The target is the esterase TesA from Legionella.

Target sequence: MIAPLQAGTLLIVGDSLSAGYGLADQKNWVGLLEQKLKSYPGNWKTVNISTSGDTTINGLAKLPDALEKYKPGIVVIELGANDGLRGLSIEEMSKNLETMINLSRQSGAKVVLLATKLPPNYGQQFLSRFDQAYQDLAKKYQLVFVAMFLEGVAGHREYMQNDNIHPNQAAQGKIFDNVWPVIEPLLKSN

Starting minibinder: QKRKKRREQIKELIDIIKAQAEYIKKYAKKMEKKGGNDEDKKELKILIENLRRNIERLIKLIAKLN

Folding the sequences together gives this model.
Amino acid sequence: MIAPLQAGTLLIVGDSLSAGYGLADQKNWVGLLEQKLKSYPGNWKTVNISTSGDTTINGLAKLPDALEKYKPGIVVIELGANDGLRGLSIEEMSKNLETMINLSRQSGAKVVLLATKLPPNYGQQFLSRFDQAYQDLAKKYQLVFVAMFLEGVAGHREYMQNDNIHPNQAAQGKIFDNVWPVIEPLLKSN
Amino acid sequence: QKRKKRREQIKELIDIIKAQAEYIKKYAKKMEKKGGNDEDKKELKILIENLRRNIERLIKLIAKLN
Repeated sequence: MIAPLQAGTLLIVGDSLSAGYGLADQKNWVGLLEQKLKSYPGNWKTVNISTSGDTTINGLAKLPDALEKYKPGIVVIELGANDGLRGLSIEEMSKNLETMINLSRQSGAKVVLLATKLPPNYGQQFLSRFDQAYQDLAKKYQLVFVAMFLEGVAGHREYMQNDNIHPNQAAQGKIFDNVWPVIEPLLKSN
Repeated sequence: QKRKKRREQIKELIDIIKAQAEYIKKYAKKMEKKGGNDEDKKELKILIENLRRNIERLIKLIAKLN
């Protein structure tokens, strides 16, 4: 009976898209997830270590301590957009993501990978390499995977802040809806 | 051939550099208009440094064409 009372922890390691840049505290899609978990059976809690502007190397630097401290049952990785937007190496991005996946799995967590798309003006060759990096990792590790984290949001001005870079408040429900279907089954297992 | 592969890398890098410049422009507009913050200023500095590094890479790749 004690085992069913033990709380699970869902750790989010992402960038501005998960940190809630320009939004009120806990009013982003992660905040919606936290509220959903309270209305859903179980004792799941969220821990969000996302930071605006983070690249995959930034997330990797934080992840070992977070895994040790929080011992999460689920790790959600939402990184790589800044690697691409800053024109950094896709090979290094992929290596960093792979290391985060391996560390999380070795700690006993199930891993969810959330991918975004780069703007078309980065060129089709770079876009293809960027997209393929996520696809390859998802396939190699048979990950729970959302290929289009911002589906229904990216490219829609009504869902973007005035900077035309970051999603606005109205977008957060759609972003949550893109992620929740892959999270919910993980909460039921075990 | 290595020379053809290197030319493809150059073309890709030029596209990236152009896109980086356009992305920097978005942050520069925020700094000109009210709405920029410390995070945007920090990001702009990072974006400029990354652009500089990619320009240096382009110079090196072109030098290898001989």

All structures and binding effects described here are computed predictions rather than measurements.

## Trial 1: glycine at position 15

Put simply, glycine in place of Asp15 is predicted to make this binder stick much less tightly. Asp15, in the binder's first helix, rests against the target's Gly123, whereas glycine only grazes nearby Asn121 and Tyr122. Losing the side chain probably costs both that contact and some helix stability, since glycine makes a backbone more flexible.

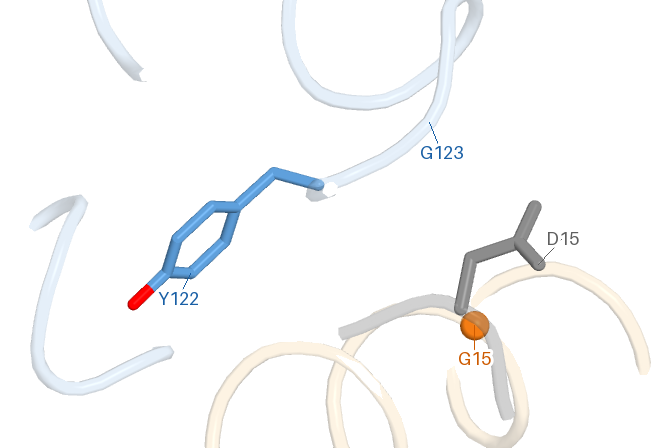
Glycine (orange) in place of the binder's Asp15 (gray), with the target's Tyr122 and Gly123 in blue. Each close-up shows one of several predicted models, with close polar atoms joined by dashes; some don't hold up in repeat predictions, and the text doesn't count them.

## Trial 2: tyrosine at position 12

With tyrosine in place of Glu12, the modelled complex appears less stable than the running best, still the starting design. This first-helix glutamate lies against the target's Gln125 and Phe126 and forms a salt bridge with its Arg129. Tyrosine touches all three and hydrogen bonds to the arginine, but a neutral partner seems not to make up for the lost charge pairing.

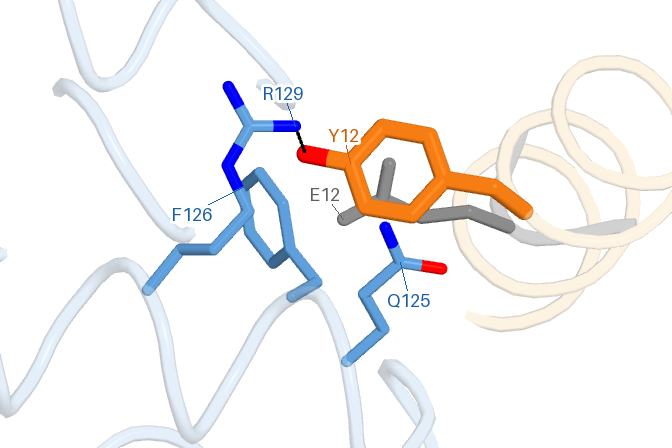
Tyrosine in place of Glu12, beside the target's Gln125, Phe126 and Arg129.

## Trial 3: leucine at position 16

For the variant with leucine in place of Ile16, predicted affinity falls far below the running best. From the first helix, isoleucine contacts the target's Phe126. Leucine keeps that contact and also reaches the target's Gly87 and Tyr122, while the binder's Glu12 comes away from Phe126. The contacts hardly explain so large a loss, though isoleucine's shape may fit better beside the ring.

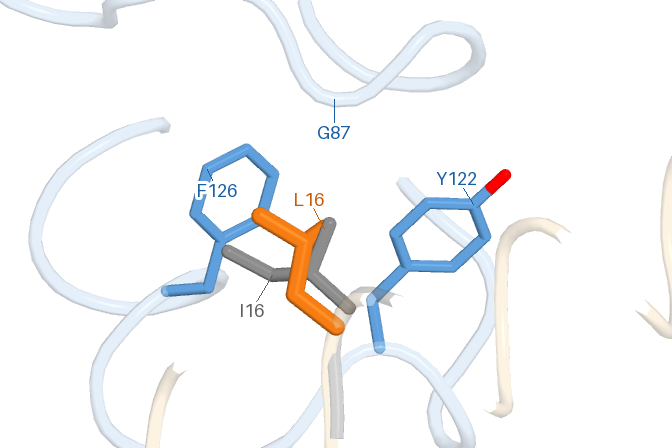
Leucine in place of Ile16, with the target's Gly87, Tyr122 and Phe126.

## Trial 4: tryptophan at position 43

As for tryptophan in place of Glu43, the binder is expected to hold the target much more loosely. Glu43, in the second helix, forms a salt bridge with the target's Arg86. Tryptophan can lie against that arginine but cannot balance its charge. Its bulk may also unsettle the interface: some contacts appear elsewhere, but the binder's Tyr27, Lys30 and Asp40 all lose interactions.

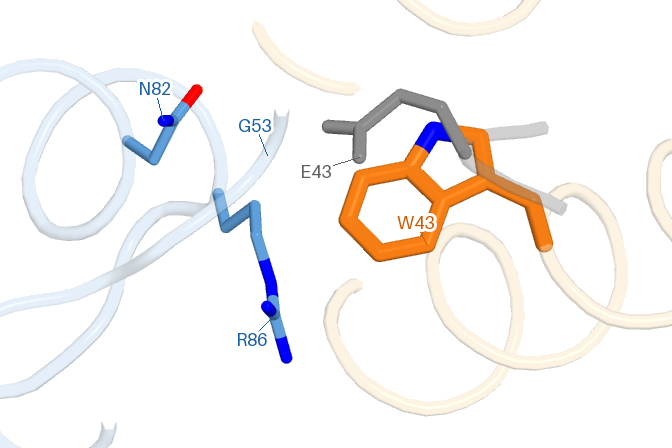
Tryptophan in place of Glu43, near the target's Gly53, Asn82 and Arg86.

## Trial 5: methionine at position 40

In short, methionine in place of Asp40 leaves the binder predicted to stick about as before. The second-helix aspartate hydrogen bonds to the target's Tyr21. Methionine finds no lasting partner, and the binder's Tyr27 also loses touch with the target's Ile165. These losses appear tolerable here, but the mutation brings no gain and is not kept.

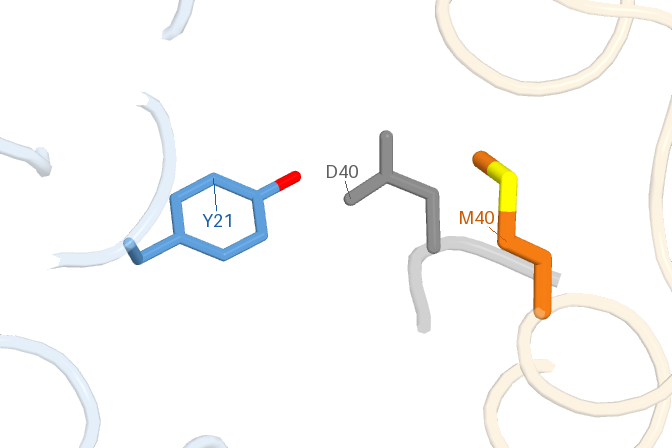
Methionine in place of Asp40, with the target's Tyr21.

## Trial 6: methionine at position 20

Carrying methionine in place of Gln20, the modelled complex appears more stable than the running best. The first-helix glutamine leans on the target's Arg86 and hydrogen bonds to its backbone. Methionine gives up that bond, stays against the arginine and adds contact with the target's Tyr122. A flexible, nonpolar chain probably suits the space between them better than an amide, which is costly to take out of water. Met20 is carried forward.

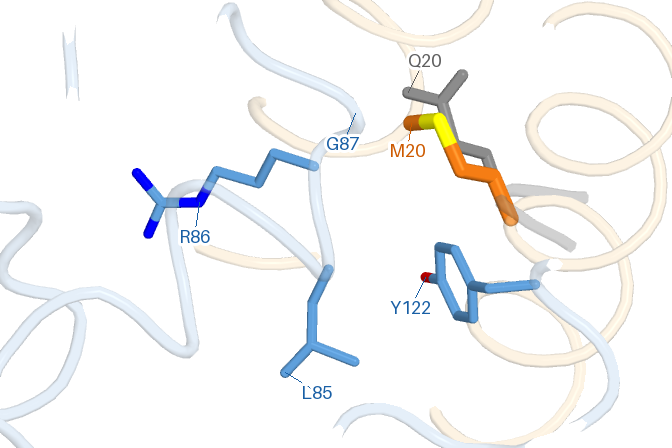
Methionine in place of Gln20, among the target's Leu85, Arg86, Gly87 and Tyr122.

## Trial 7: glycine at position 15, with Met20

With glycine in place of Asp15 on the Met20 binder, computed affinity decreases relative to the running best. Contact with the target's Gly123 again gives way to a faint brush with its Asn121 and Tyr122. Seeing a loss in both backgrounds strengthens the inference that this position benefits from a side chain.

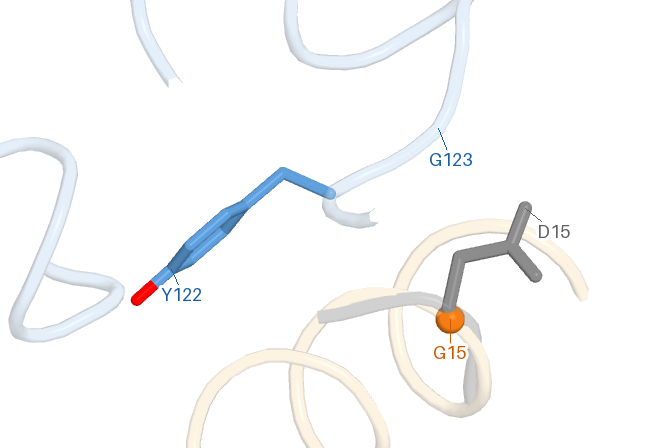
Glycine in place of Asp15, beside the target's Tyr122 and Gly123.

## Trial 8: glutamate at position 15

Turning to glutamate in place of Asp15, the prediction is much looser binding. Aspartate sits against the target's Gly123, but the variant cannot be placed reliably on the target, so there are no new contacts to compare. Glutamate keeps the charge and adds just one methylene group, and why it fares so poorly here is unclear.

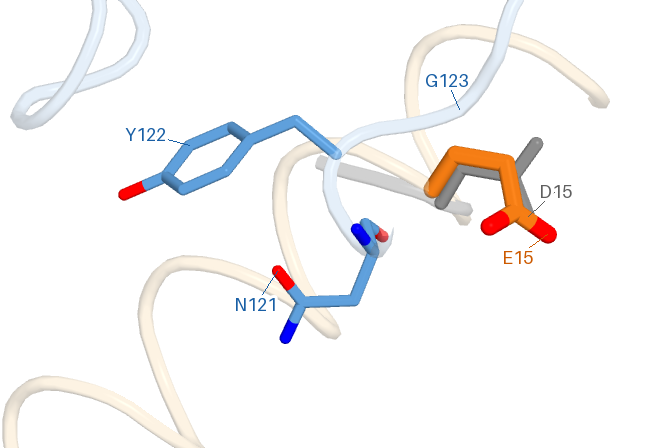
Glutamate in place of Asp15, laid onto the earlier design's pose beside the target's Asn121, Tyr122 and Gly123.

## Trial 9: methionine at position 12

Put simply, methionine in place of Glu12 weakens the binder's predicted grip. In the running best, Glu12 touches the target's Gln125, Phe126 and Arg129, with a hydrogen bond to the Phe126 backbone and a salt bridge to the arginine. The variant docks differently, with methionine against the target's Asn102 and Leu103. Together with the tyrosine result, this suggests that the carboxylate helps hold the binder in position.

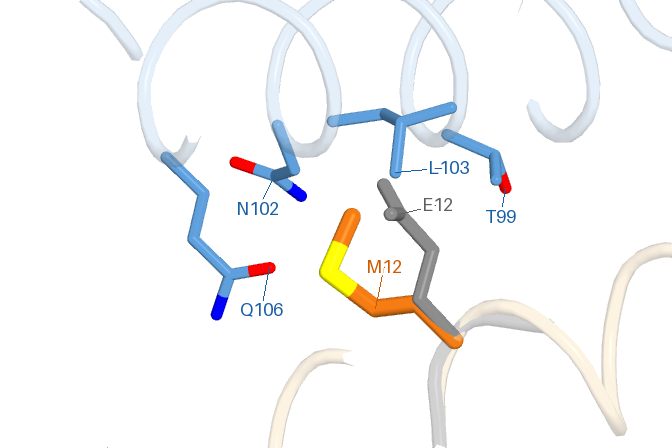
Methionine in place of Glu12, with the old binder laid onto the new pose near the target's Thr99, Asn102, Leu103 and Gln106.

## Trial 10: serine at position 19

With serine in place of Ala19, the computed complex appears far less stable than the running best. Alanine's methyl group, on the first helix, nestles against the target's Asn121 and Tyr122. No trustworthy arrangement emerges for the variant, so any explanation is tentative. The spot may be too snug for a polar group without a partner, and serine also favors helices less than alanine does.

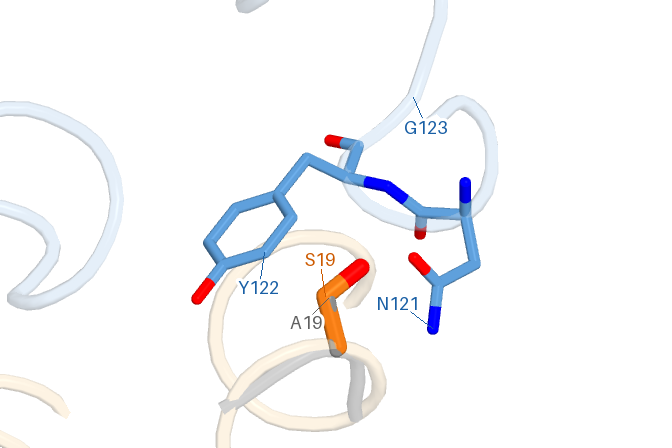
Serine in place of Ala19, overlaid on the earlier design's pose with the target's Asn121, Tyr122 and Gly123.

## Trial 11: tyrosine at position 30

The variant with tyrosine in place of Lys30 roughly matches the running best in predicted affinity. Late in the first helix, lysine hydrogen bonds to the target's Tyr21 and forms a salt bridge with its Asp163. Tyrosine instead lies against the target's Asn162 and Asp163. The ring's contact may offset the lost polar interactions, and Lys30 stays.

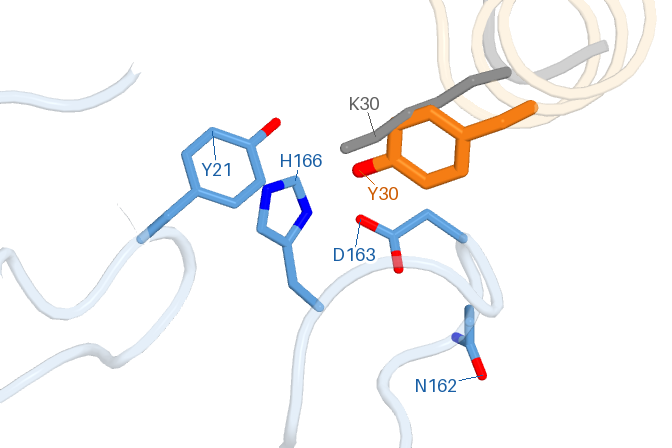
Tyrosine in place of Lys30, near the target's Tyr21, Asn162, Asp163 and His166.

## Trial 12: phenylalanine at position 23

As for phenylalanine in place of Tyr23, this binder is predicted to bind more tightly. Both rings extend from the first helix to the target's Leu85 and Ile165, so the contacts alone do not explain the gain. Those partners are nonpolar, and removing the hydroxyl plausibly avoids the cost of partly burying a polar group beside them. Phe23 joins Met20 in the running best.

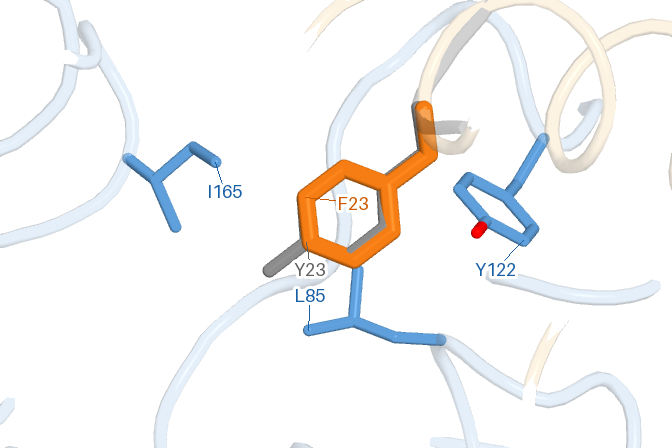
Phenylalanine in place of Tyr23, with the target's Leu85, Tyr122 and Ile165.

## Trial 13: tyrosine at position 47

In plain terms, tyrosine in place of Leu47 is expected to make the binder stick less tightly. Leucine, in the second helix, lies alongside the target's Arg86, and tyrosine touches both that residue and neighboring Leu85. The added contact does not account for a loss, but the larger ring or its hydroxyl may be awkward to accommodate.

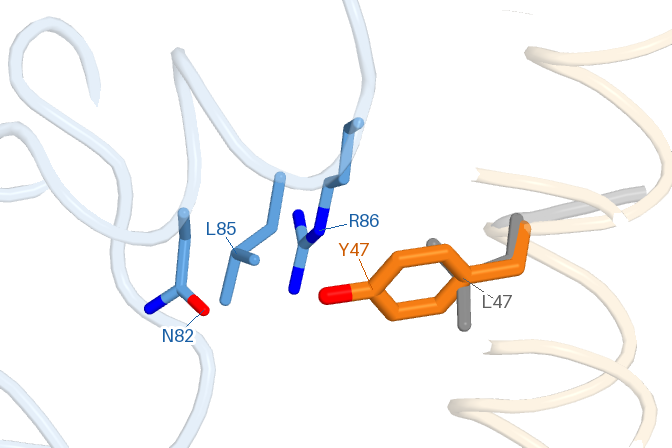
Tyrosine in place of Leu47, beside the target's Asn82, Leu85 and Arg86.

## Trial 14: glutamate at position 15, with Met20 and Phe23

Carrying glutamate in place of Asp15, the modelled complex now appears about as stable as the running best. Glutamate meets the target's Gly123 just as aspartate does. The same mutation fares far worse in trial 8, without the binder's Phe23, so extra length cannot be a general obstacle here. Perhaps a firmer interface tolerates it more easily. Asp15 is retained.

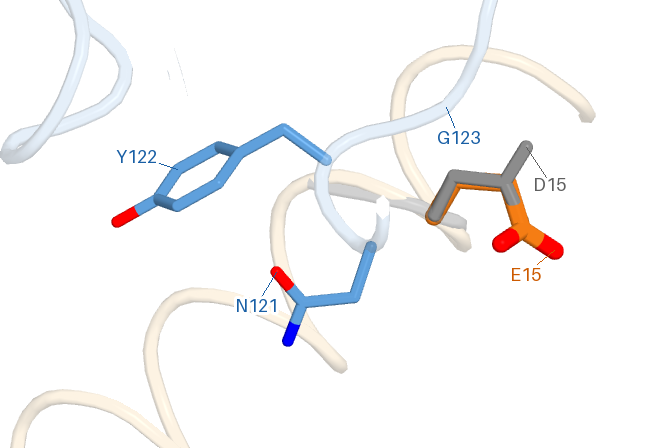
Glutamate in place of Asp15, with the target's Asn121, Tyr122 and Gly123.

## Trial 15: glutamate at position 19

With glutamate in place of Ala19, predicted affinity drops sharply relative to the running best. As with serine, no dependable bound structure is found to compare with alanine's fit against the target's Asn121 and Tyr122. Both replacements are larger and more polar, which suggests a preference for a small nonpolar residue without separating size from polarity.

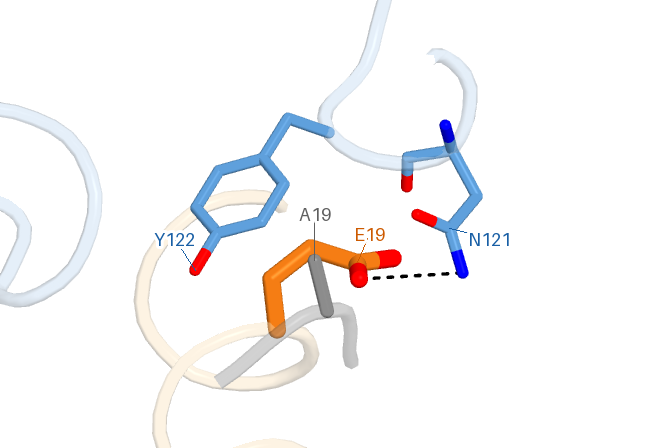
Glutamate in place of Ala19, laid onto the earlier design's pose beside the target's Asn121 and Tyr122.

## Trial 16: threonine at position 37

Regarding threonine in place of Asn37, the binder is expected to bind much like the running best. In the loop between the binder's helices, asparagine now only skims the target's Tyr21, whereas threonine hydrogen bonds to it. Such a bond may add little if water serves either partner equally well. The mutation is not carried forward.

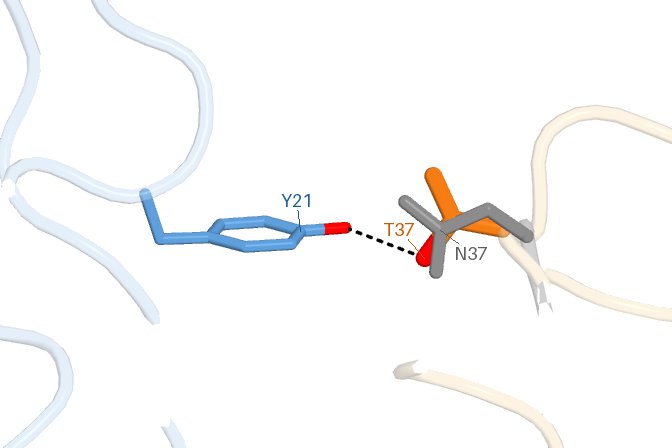
Threonine in place of Asn37, with the target's Tyr21.

## Trial 17: leucine at position 40

Put simply, leucine in place of Asp40 loosens the binder's predicted hold. The hydrogen bond to the target's Tyr21 becomes a glancing touch. The binder's Lys26 also loses its bond to the target's Asn164 backbone, and the binder's Leu47 parts from the target's Arg86. Since methionine drops the Tyr21 bond without evident cost in an earlier background, these wider changes may matter more than that bond itself.

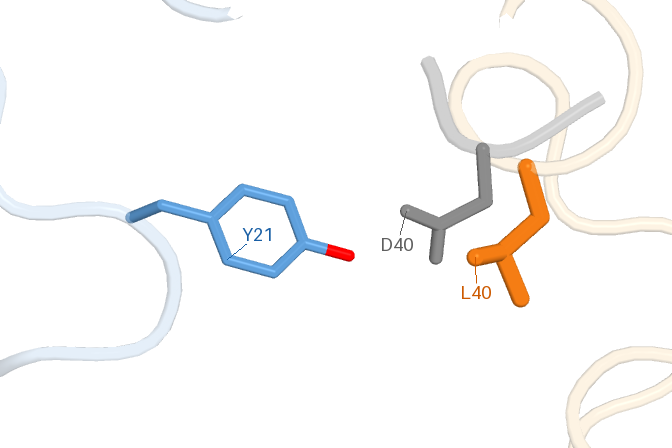
Leucine in place of Asp40, near the target's Tyr21.

## Trial 18: leucine at position 26

With leucine in place of Lys26, the computed complex appears about as stable as the running best. The first-helix lysine touches the target's Ile165 and hydrogen bonds to the backbone of its Asn164. Leucine keeps only the Ile165 contact, suggesting that the bond is dispensable or that nonpolar contact compensates. Lys26 stays.

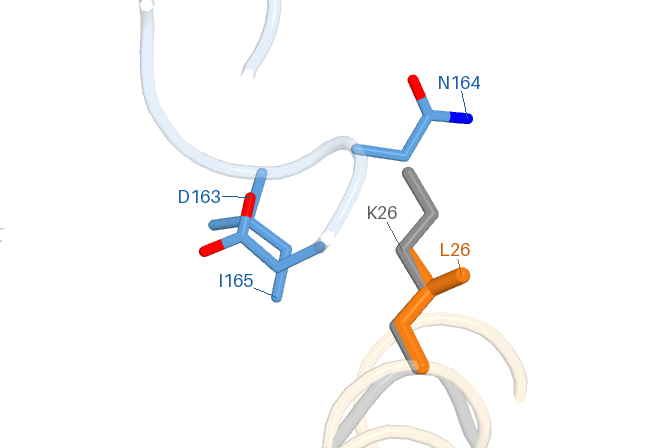
Leucine in place of Lys26, with the target's Asp163, Asn164 and Ile165.

## The overall best and what the predictions favor

The best design carries methionine in place of Gln20 and phenylalanine in place of Tyr23. It is predicted to bind far better than the starting design, and its interface is modelled with confidence.

Final sequence: QKRKKRREQIKELIDIIKAMAEFIKKYAKKMEKKGGNDEDKKELKILIENLRRNIERLIKLIAKLN

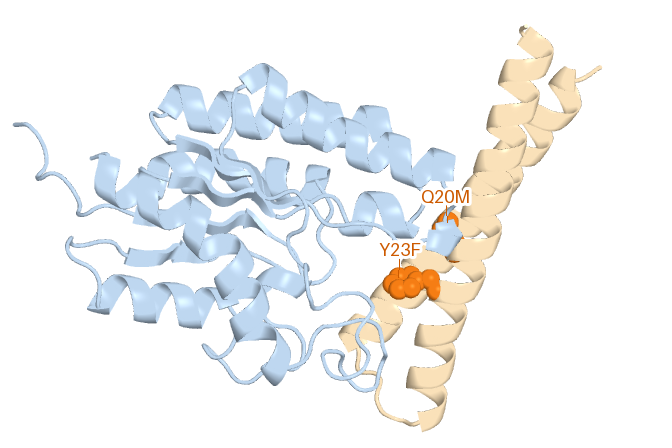
The whole final complex, with the target pale blue, the binder pale orange, and the binder's Met20 and Phe23 side chains as orange spheres.

The predictions favor a closely fitted, nonpolar face on the binder's first helix. That means isoleucine at 16 against the target's Phe126, a small alanine at 19 against its Asn121 and Tyr122, methionine at 20 between its Arg86 and Tyr122, and phenylalanine at 23 against its Leu85 and Ile165.

Around that face, they favor glutamates at binder positions 12 and 43, paired with the target's Arg129 and Arg86, and leucine at 47 alongside that same Arg86. Aspartate is the safest choice tried at 15, where tolerance of glutamate depends on the background. Binder positions 26, 30 and 37 each accept the one replacement tried, without gain, while 40 accepts methionine in one background but not leucine in another.

The changes to avoid are glycine at 15, larger polar residues at 19, uncharged replacements for the two glutamates, leucine at 16 and tyrosine at 47. The last two touch more of the target yet lower predicted affinity, so shape appears to matter more here than reach.